Interviewer: The target is a nuclear transport factor 2 family protein, or possibly one domain of it. Its sequence is: MTKAEAYVDAWRLGYKGDFFLVDQIYHVDYKSFDYRTGIEANLEDDKVITSTLNAVMTIGHFQIIYESEEFLCIECFVKRNYTEISGSEPDYAVRITAVHYQDGKIIAQKTSTNPLDFDPSEYFEWNWEDYE

We start from this antibody Fv: VH: DVQLQESGPSLVKPSQTLSLTCSVTGDSITFGEWSWIRKFPGNRLEYMGFVDSSDEIKYNPSLKSRISITRDTSKNQYYLDLNSVTTEDTATYYCANSSLHYWGQGTLVTVSA VL: DIVLTQSPATLSVTPGNSVSLSCRASQSVYSFLHWYQQKSHESPRLLIKYASLRDSGIPSRFSGSGSGTDFTLSINSVETEDFGMYFCQQDLYNPYTFGGGTKLEIK

Computed backbone of the complex, before any changes:
Amino acid sequence: MTKAEAYVDAWRLGYKGDFFLVDQIYHVDYKSFDYRTGIEANLEDDKVITSTLNAVMTIGHFQIIYESEEFLCIECFVKRNYTEISGSEPDYAVRITAVHYQDGKIIAQKTSTNPLDFDPSEYFEWNWEDYE
Amino acid sequence: DVQLQESGPSLVKPSQTLSLTCSVTGDSITFGEWSWIRKFPGNRLEYMGFVDSSDEIKYNPSLKSRISITRDTSKNQYYLDLNSVTTEDTATYYCANSSLHYWGQGTLVTVSA
Amino acid sequence: DIVLTQSPATLSVTPGNSVSLSCRASQSVYSFLHWYQQKSHESPRLLIKYASLRDSGIPSRFSGSGSGTDFTLSINSVETEDFGMYFCQQDLYNPYTFGGGTKLEIK
């Protein structure tokens, strides 16, 4: 199993509230950093944030940019779900995460999120329904 | 470490435009959302709006006819213009980053004849 | 606009005792609810984000709970430095809104 496969398998369950696989791939000293907000967080913080966002977002396709022995760069596409509470139309974004490994465990992640003016599922030919 | 500092006049006459500058150090304003918030007498806080990297601007609808938020990335500064002020615009004005984690010190602006 | 109603407006407490501050939203904001402290002559300070997540450097005596419309900030064993104003804020709907605040003061 590649690092990318393990990451995606873990977070597909994690986005549904099951963090069993997430807990197995992270280093005890793990910290995340978000370049948009400047916020540093630990894994438990990331779980709370993920659970909050899941109520209003769909996490779509993951795409591997680069993978090596101690590094993974992965992007995923996000759709803010259309609801009466969240407004009238979905918003799209791409999230790029640089993942650093130490002793086979994730020790750090750095994330950049860019808004998109287009539906990435149409451009890259996949379906949001497959990830809902 | 990120620091924000408001600057501008402390006294503005009614019907004039209130103009403030936020100077940012320790981070680039090229990315992220850069906000203005004000605190009225009596401790009421109001979120005014932000400017972001796409130059997308989201204003509080109650202010949209009078407010403009702009930026100059070469100076690492962003700006608030509030037109046609009245005494009800008297408040302490704060700039803040998108997470509202870093705030400026605040500047009191009094609107008085 | 989403109205955030904070209660009580003023809360008097002897240092060492614990308190809870309430914030109620006029409609569900899920967990997009944040808590701030503001002491006299200072800028607001972020305490709790996403209802329950302490911001970096915030003492563990501060905790947050709730989701949807009903939220609580708890301060266990209040210290003299904790006196001041506390605000809740939502950022799910435009415009972002703040509660009217709770003043925490010495009894």
């Amino acid at each position: 199993m590649t690092k990318a496969e393990a990451y995606v398998d873990a977070w597909r369950l994690g986005y549904k509230g099951d963090f069993f696989l997430v807990d197995q791939i992270y280093h005890v000293d793990y910290k995340s950093f978000d370049y948009r907000t400047g916020i540093e967080a630990n894994l438990e913080d990331d779980k709370v944030i993920t659970s909050t966002l899941n109520a209003v977002m769909t996490i779509g396709h993951f795409q591997i940019i680069y993978e090596s022995e101690e590094f993974l760069c992965i992007e995923c596409f996000v759709k803010r779900n259309y609801t009466e509470i969240s407004g009238s139309e979905p918003d799209y974004a791409v999230r790029i995460t640089a993942v650093h490994y130490q002793d086979g465990k994730i020790i750090a992640q750095k994330t950049s999120t860019n808004p998109l003016d287009f539906d990435p599922s149409e451009y890259f030919e996949w379906n949001w329904e497959d990830y809902e | 470490d990120v620091q924000l500092q408001e600057s501008g006049p402390s006294l503005v006459k009614p019907s004039q435009t209130l103009s403030l500058t936020c100077s940012v150090t320790g981070d680039s304003i090229t990315f992220g959302e850069w906000s203005w918030i004000r605190k009225f007498p009596g401790n009421r806080l109001e979120y005014m709006g932000f400017v972001d990297s796409s130059d997308e601007i989201k204003y509080n609808p109650s202010l949209k006819s009078r407010i403009s938020i702009t930026r100059d990335t070469s100076k690492n500064q962003y700006y608030l213009d509030l037109n046609s002020v009245t005494t009800e615009d008297t408040a302490t004005y704060y700039c803040a980053n998108s997470s509202l984690h870093y705030w400026g010190q605040g500047t009191l602006v009094t609107v008085s004849a | 606009d989403i109205v955030l109603t904070q209660s009580p407006a003023t809360l008097s407490v002897t240092p060492g005792n614990s308190v809870s501050l309430s914030c109620r939203a006029s409609q569900s904001v899920y967990s997009f609810l944040h808590w701030y402290q503001q002491k006299s002559h200072e800028s607001p300070r972020l305490l709790i984000k996403y209802a329950s997540l302490r911001d970096s450097g915030i003492p563990s005596r501060f905790s947050g709970s709730g989701s949807g419309t009903d939220f609580t900030l708890s301060i266990n064993s209040v210290e003299t430095e904790d006196f001041g104003m506390y605000f809740c804020q939502q950022d799910l709907y435009n415009p972002y809104t703040f509660g009217g605040g709770t003043k925490l003061e010495i009894k």

Where is the site?

Designer: It spans a loop and its flanking strands at residues 33–40, a helical stretch at 45–56, and patches around 82–86 and 112–117. Numbering is sequential along each chain. H: and L: mark the antibody's heavy and light chains, and unprefixed residues are the target's. All structures and binding effects here are computed, not measured.

Interviewer: What does L:S52F + L:Y93W do?

Designer: The starting antibody has no reliable pose, so neither old residue has known contacts. The pair is expected to hurt. The mutant is just as unsettled, leaving no contacts to explain why.

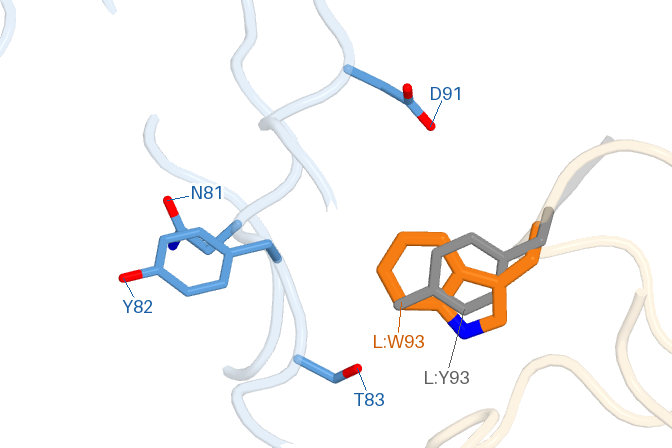
L:Y93W near Asn81, Tyr82 and Thr83, with the old binder overlaid on the new pose, the old side chain gray, the new orange and the target blue. The close-ups each come from a single predicted structure, whose polar contacts are dashed; the text goes by what most predictions agree on, which may be fewer bonds.

Interviewer: And H:N97R, in CDR-H3?

Designer: H:Asn97 likewise has no assignable partners. This substitution is expected to help greatly, and the mutant becomes the parent sequence. A defined pose appears, with H:Arg97 hydrogen-bonding to the backbone of Tyr35, Arg36 and Thr37. Its reach and multiple donors probably anchor that loop.

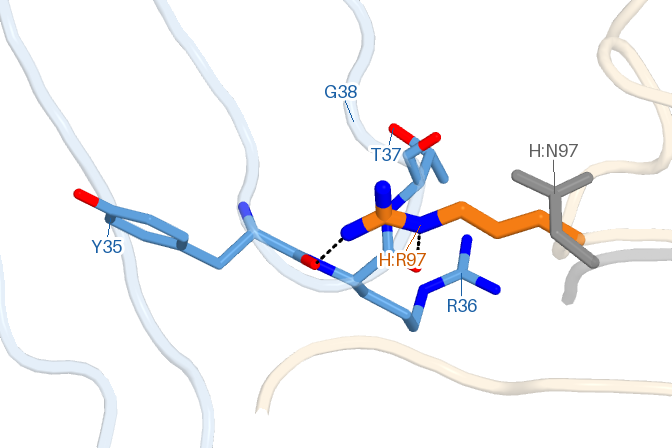
H:N97R beside Tyr35, Arg36, Thr37 and Gly38.

Interviewer: How about H:E33Q + L:L92R?

Designer: H:Glu33 grips Arg36 through a salt bridge, packing and a backbone hydrogen bond, while L:Leu92 rests on Tyr82. The change is expected to hurt badly. The pose dissolves, plausibly because glutamine lacks the charge, though either substitution could be responsible.

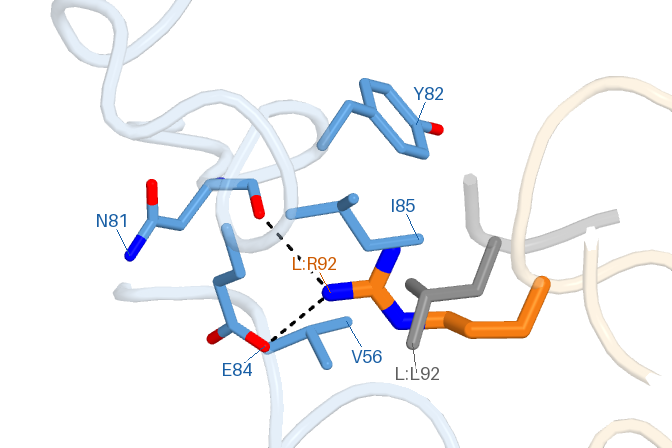
L:L92R near Val56, Tyr82, Glu84 and Ile85.

Interviewer: What about H:S98L + L:N94Y?

Designer: H:Ser98 grazes Arg36 and Thr37, and L:Asn94 has no lasting contact. Together they are expected to hurt severely. No dependable pose remains, perhaps because the larger side chains lack room.

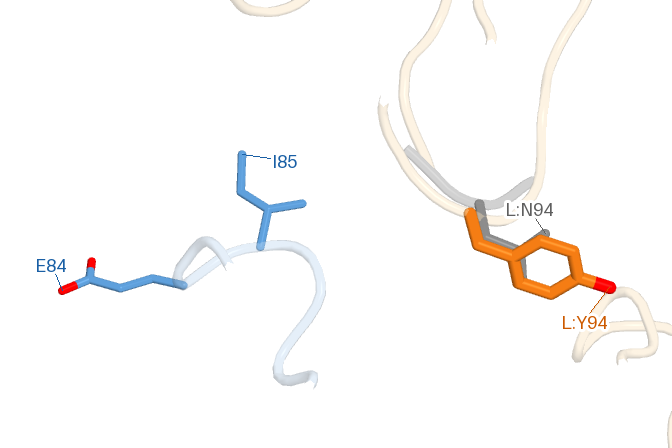
L:N94Y near Glu84 and Ile85.

Interviewer: Suppose we take L:Y30H + L:Y93A?

Designer: L:Tyr30 lies against Ala55 and Val56, and L:Tyr93 against Tyr82. Little change is expected, so the parent sequence stays. Histidine keeps both helix contacts, alanine only brushes Ile85, and L:Ser31 picks up Thr52. Neither tyrosine seems essential.

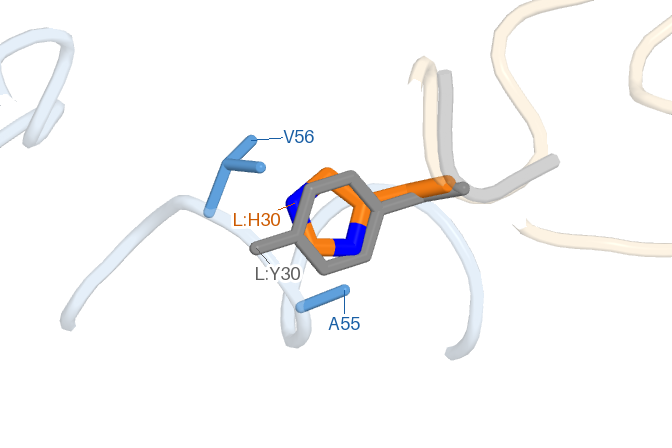
L:Y30H beside Ala55 and Val56.

Interviewer: And L:Y30E + L:F32T?

Designer: Next to L:Tyr30 on that helix, L:Phe32 covers Thr52, Leu53 and Val56. This pair is expected to hurt. Glutamate retains only Ala55, threonine hardly reaches Thr52 and Leu53, and H:Tyr102 loses its bond to Gly38. Polar replacements probably cover this largely hydrophobic face poorly.

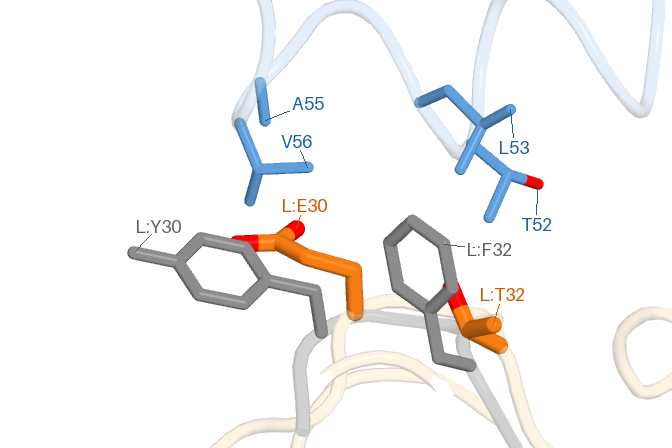
L:Y30E + L:F32T beside Thr52, Leu53, Ala55 and Val56.

Interviewer: What happens with L:L92N alone?

Designer: It replaces the leucine on Tyr82, and is expected to make no real difference. Asparagine hydrogen-bonds to Arg80, and L:Tyr93 to Glu84, apparently offsetting the lost packing. The leucine stays.

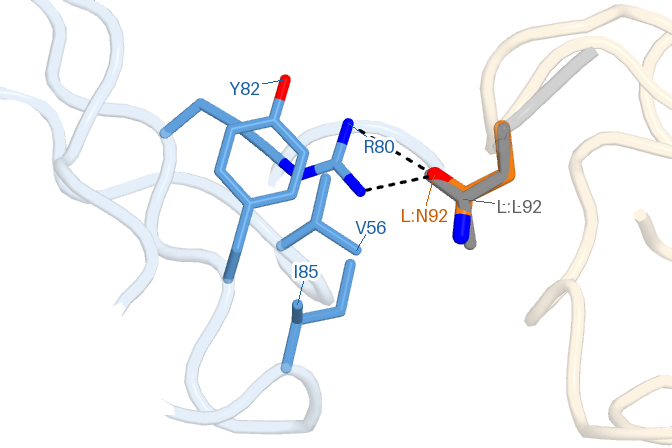
L:L92N near Arg80, Tyr82 and Ile85.

Interviewer: How does H:K58H + L:L53Y fare?

Designer: H:Lys58 has no steady partner, whereas L:Leu53 nestles against Asp45, Val48 and Ile49. The mutant is expected to hurt binding heavily. Its placement becomes uncertain. Tyrosine may be too bulky for that helix surface, but the histidine's part is unknown.

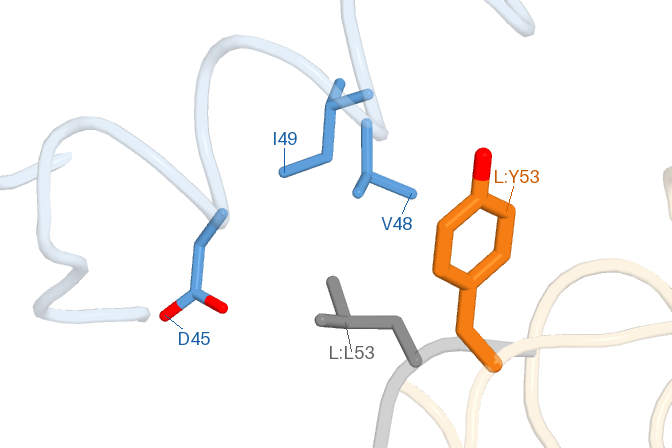
L:L53Y beside Asp45, Val48 and Ile49.

Interviewer: And H:E33I + L:L92M?

Designer: These replace the partners of Arg36 and Tyr82. They are expected to hurt a great deal, and the pose is lost. Since position L:92 tolerates asparagine, suspicion falls on the missing salt bridge.

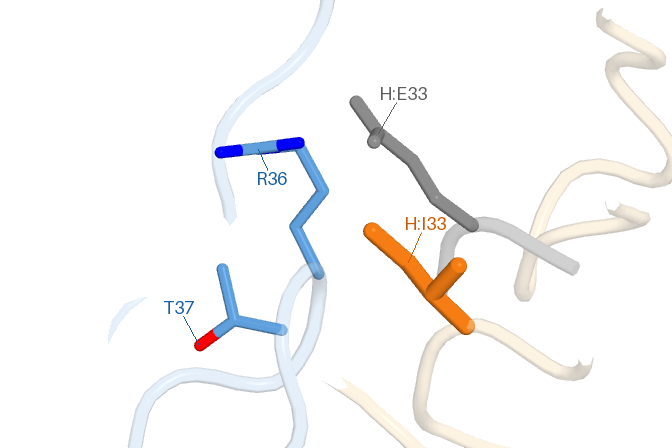
H:E33I beside Arg36 and Thr37.

Interviewer: What of H:E56R + L:Y93L?

Designer: H:Glu56 skims Pro115, and L:Tyr93 sits on Tyr82. The pair is expected to help, giving a new parent sequence. Arginine packs against Pro115, leucine reaches Tyr82, Ile85 and Ser86, and L:Tyr30 trades Val56 for Ile85. Closer packing at either patch could explain the gain.

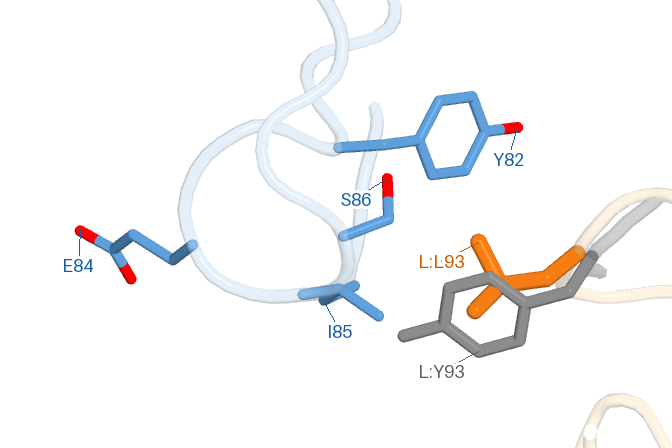
L:Y93L beside Tyr82, Glu84, Ile85 and Ser86.

Interviewer: In CDR-H1, what does H:F31L + H:E33W do?

Designer: H:Phe31 leans on Tyr35, and H:Glu33 still pairs with Arg36. This is expected to hurt sharply, leaving no credible pose. Every mutant lacking that glutamate so far comes loose, which suggests its charge matters, although each carries another substitution.

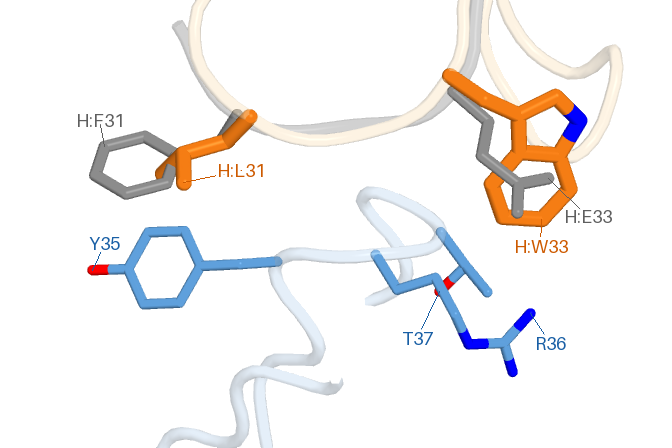
H:F31L + H:E33W beside Tyr35, Arg36 and Thr37.

Interviewer: And H:S98R by itself?

Designer: The serine lightly touches Arg36 and Thr37. Arginine is expected to hurt. It puts positive charge near Arg36, and H:Arg97 loses its bond to Thr37, although H:Ser99 gains one. Repulsion likely contributes, and the earlier leucine mutant hints that bulk is unwelcome too.

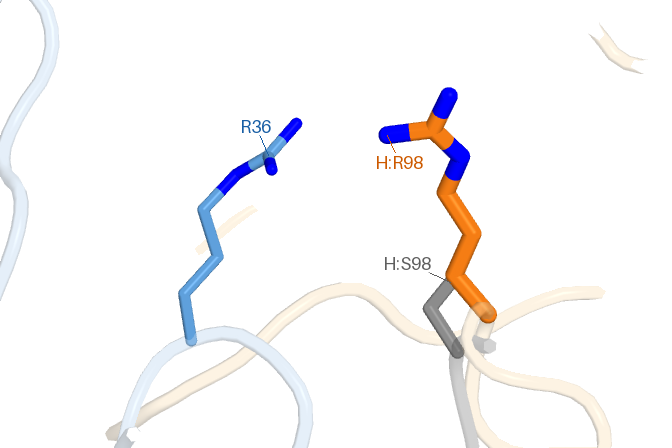
H:S98R beside Arg36.

Interviewer: What about L:Y30L + L:Y50L?

Designer: L:Tyr30 now contacts Ala55 and Ile85, and L:Tyr50 contacts Ile49 and Thr52. Replacing both is expected to hurt greatly. L:Leu50 keeps its partners, but L:Leu30 makes only glancing contact. H:Arg56 gains a bond to Leu116, while H:Gly32 and H:Arg97 lose bonds to Tyr35 and Thr37. Flat rings may help seat the whole antibody, which would fit histidine being tolerated at L:30.

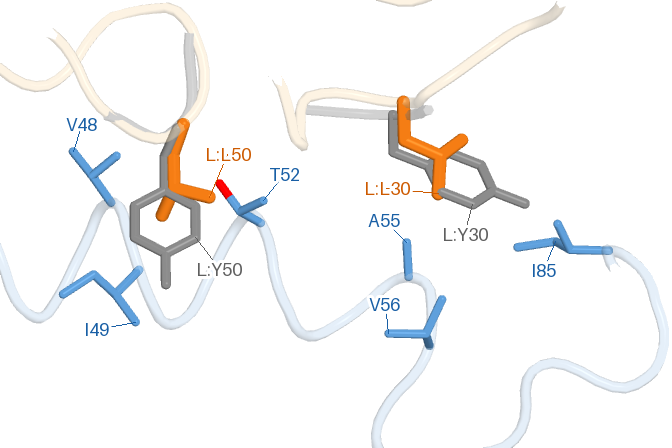
L:Y30L + L:Y50L near Ile49, Thr52, Ala55 and Ile85.

Interviewer: And H:S99G + L:S31G?

Designer: H:Ser99 brushes Thr37 and Ile39, and L:Ser31 packs on Thr52. The substitutions are expected to help, and both enter the parent sequence. The glycines themselves touch little, but H:Arg97 and H:Tyr102 now press against Gly38. Removing side chains may let the loops settle closer.

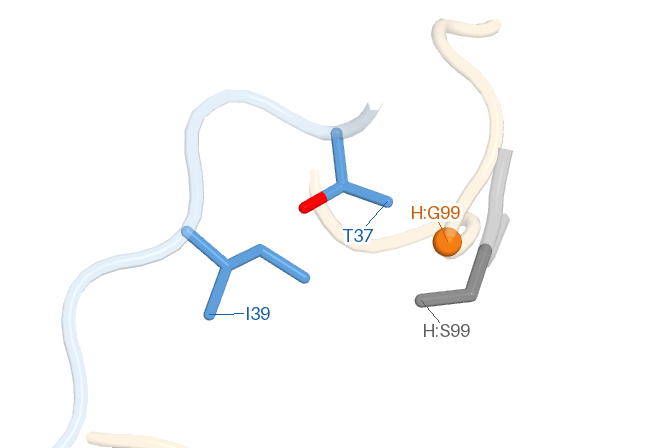
H:S99G beside Thr37 and Ile39.

Interviewer: How about H:G32T + L:L93I?

Designer: H:Gly32 shares a backbone hydrogen bond with Tyr35, and L:Leu93 contacts Ile85 and Ser86. This mutant is expected to hurt. Threonine keeps the bond and packs on Tyr35 and Arg36, but H:Glu33 loses its backbone bond and packing with Arg36, and H:Arg97 its bond to Tyr35. Isoleucine retains only Ile85. The threonine may be crowding its neighbours.

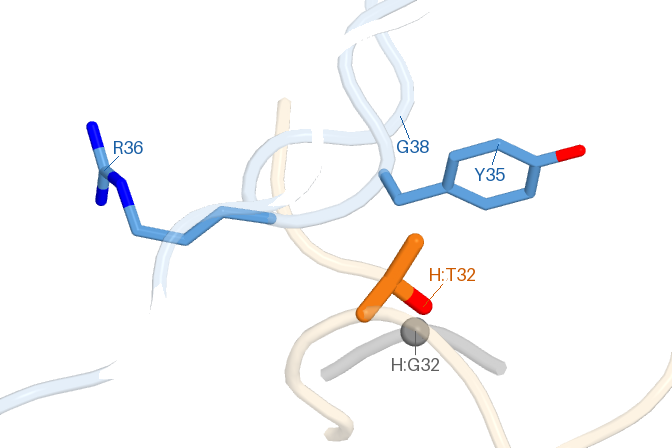
H:G32T beside Tyr35, Arg36 and Gly38.

Interviewer: And H:F31M + H:R97W?

Designer: H:Phe31 rests on Tyr35, while H:Arg97 bonds to the backbone from Tyr35 to Thr37 and packs on Thr37 and Gly38. The pair is expected to help, and is kept. Methionine holds on to Tyr35. Tryptophan spreads across Phe33, Tyr35, Thr37 and Gly38, still bonding to the backbone of Tyr35 and Arg36. H:Ser53 and H:Ser98 gain hydrogen bonds, while H:Gly32 and H:Tyr102 lose theirs. Broader packing with retained bonding is a plausible cause, though methionine may contribute.

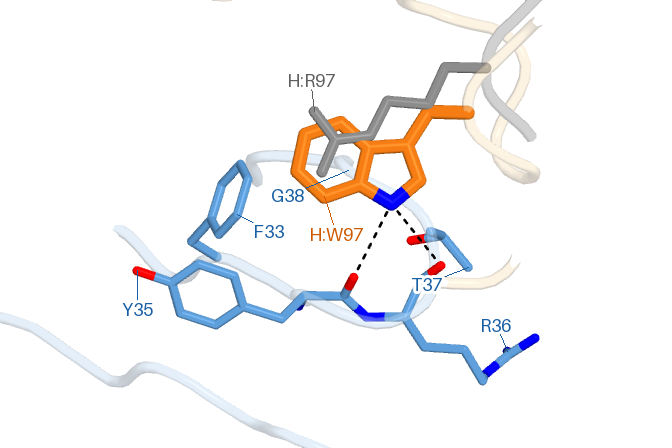
H:R97W beside Phe33, Tyr35, Arg36, Thr37 and Gly38.

Interviewer: Which design comes out best overall?

Designer: That last mutant, which has a confidently modelled interface and is predicted to bind far better than the start. It carries H:F31M + H:E56R + H:N97W + H:S99G + L:S31G + L:Y93L, and reads: VH: DVQLQESGPSLVKPSQTLSLTCSVTGDSITMGEWSWIRKFPGNRLEYMGFVDSSDRIKYNPSLKSRISITRDTSKNQYYLDLNSVTTEDTATYYCAWSGLHYWGQGTLVTVSA VL: DIVLTQSPATLSVTPGNSVSLSCRASQSVYGFLHWYQQKSHESPRLLIKYASLRDSGIPSRFSGSGSGTDFTLSINSVETEDFGMYFCQQDLLNPYTFGGGTKLEIK

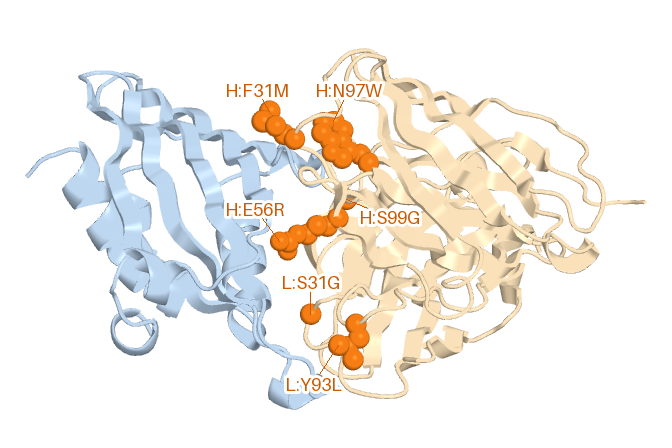
The final complex, with the target pale blue, the binder pale orange and side chains that differ from the start as orange spheres.

Interviewer: So what does this target want from a binder?

Designer: The predictions favor a firm hold on the Tyr35–Thr37 loop: a large hydrogen-bond donor such as tryptophan or arginine at H:97, glutamate at H:33 facing Arg36, and small residues at H:32, H:98 and H:99. Along the helix, they favor rings at L:30, L:32 and L:50, with leucine at L:53. Leucine at L:93 against Ile85 and arginine at H:56 against Pro115 round out the interface. Most of these preferences come from paired substitutions, so individual credit is tentative. Avoid removing the charge at H:33, placing positive charge at H:98, crowding the loop, or stripping aromatic cover from the helix.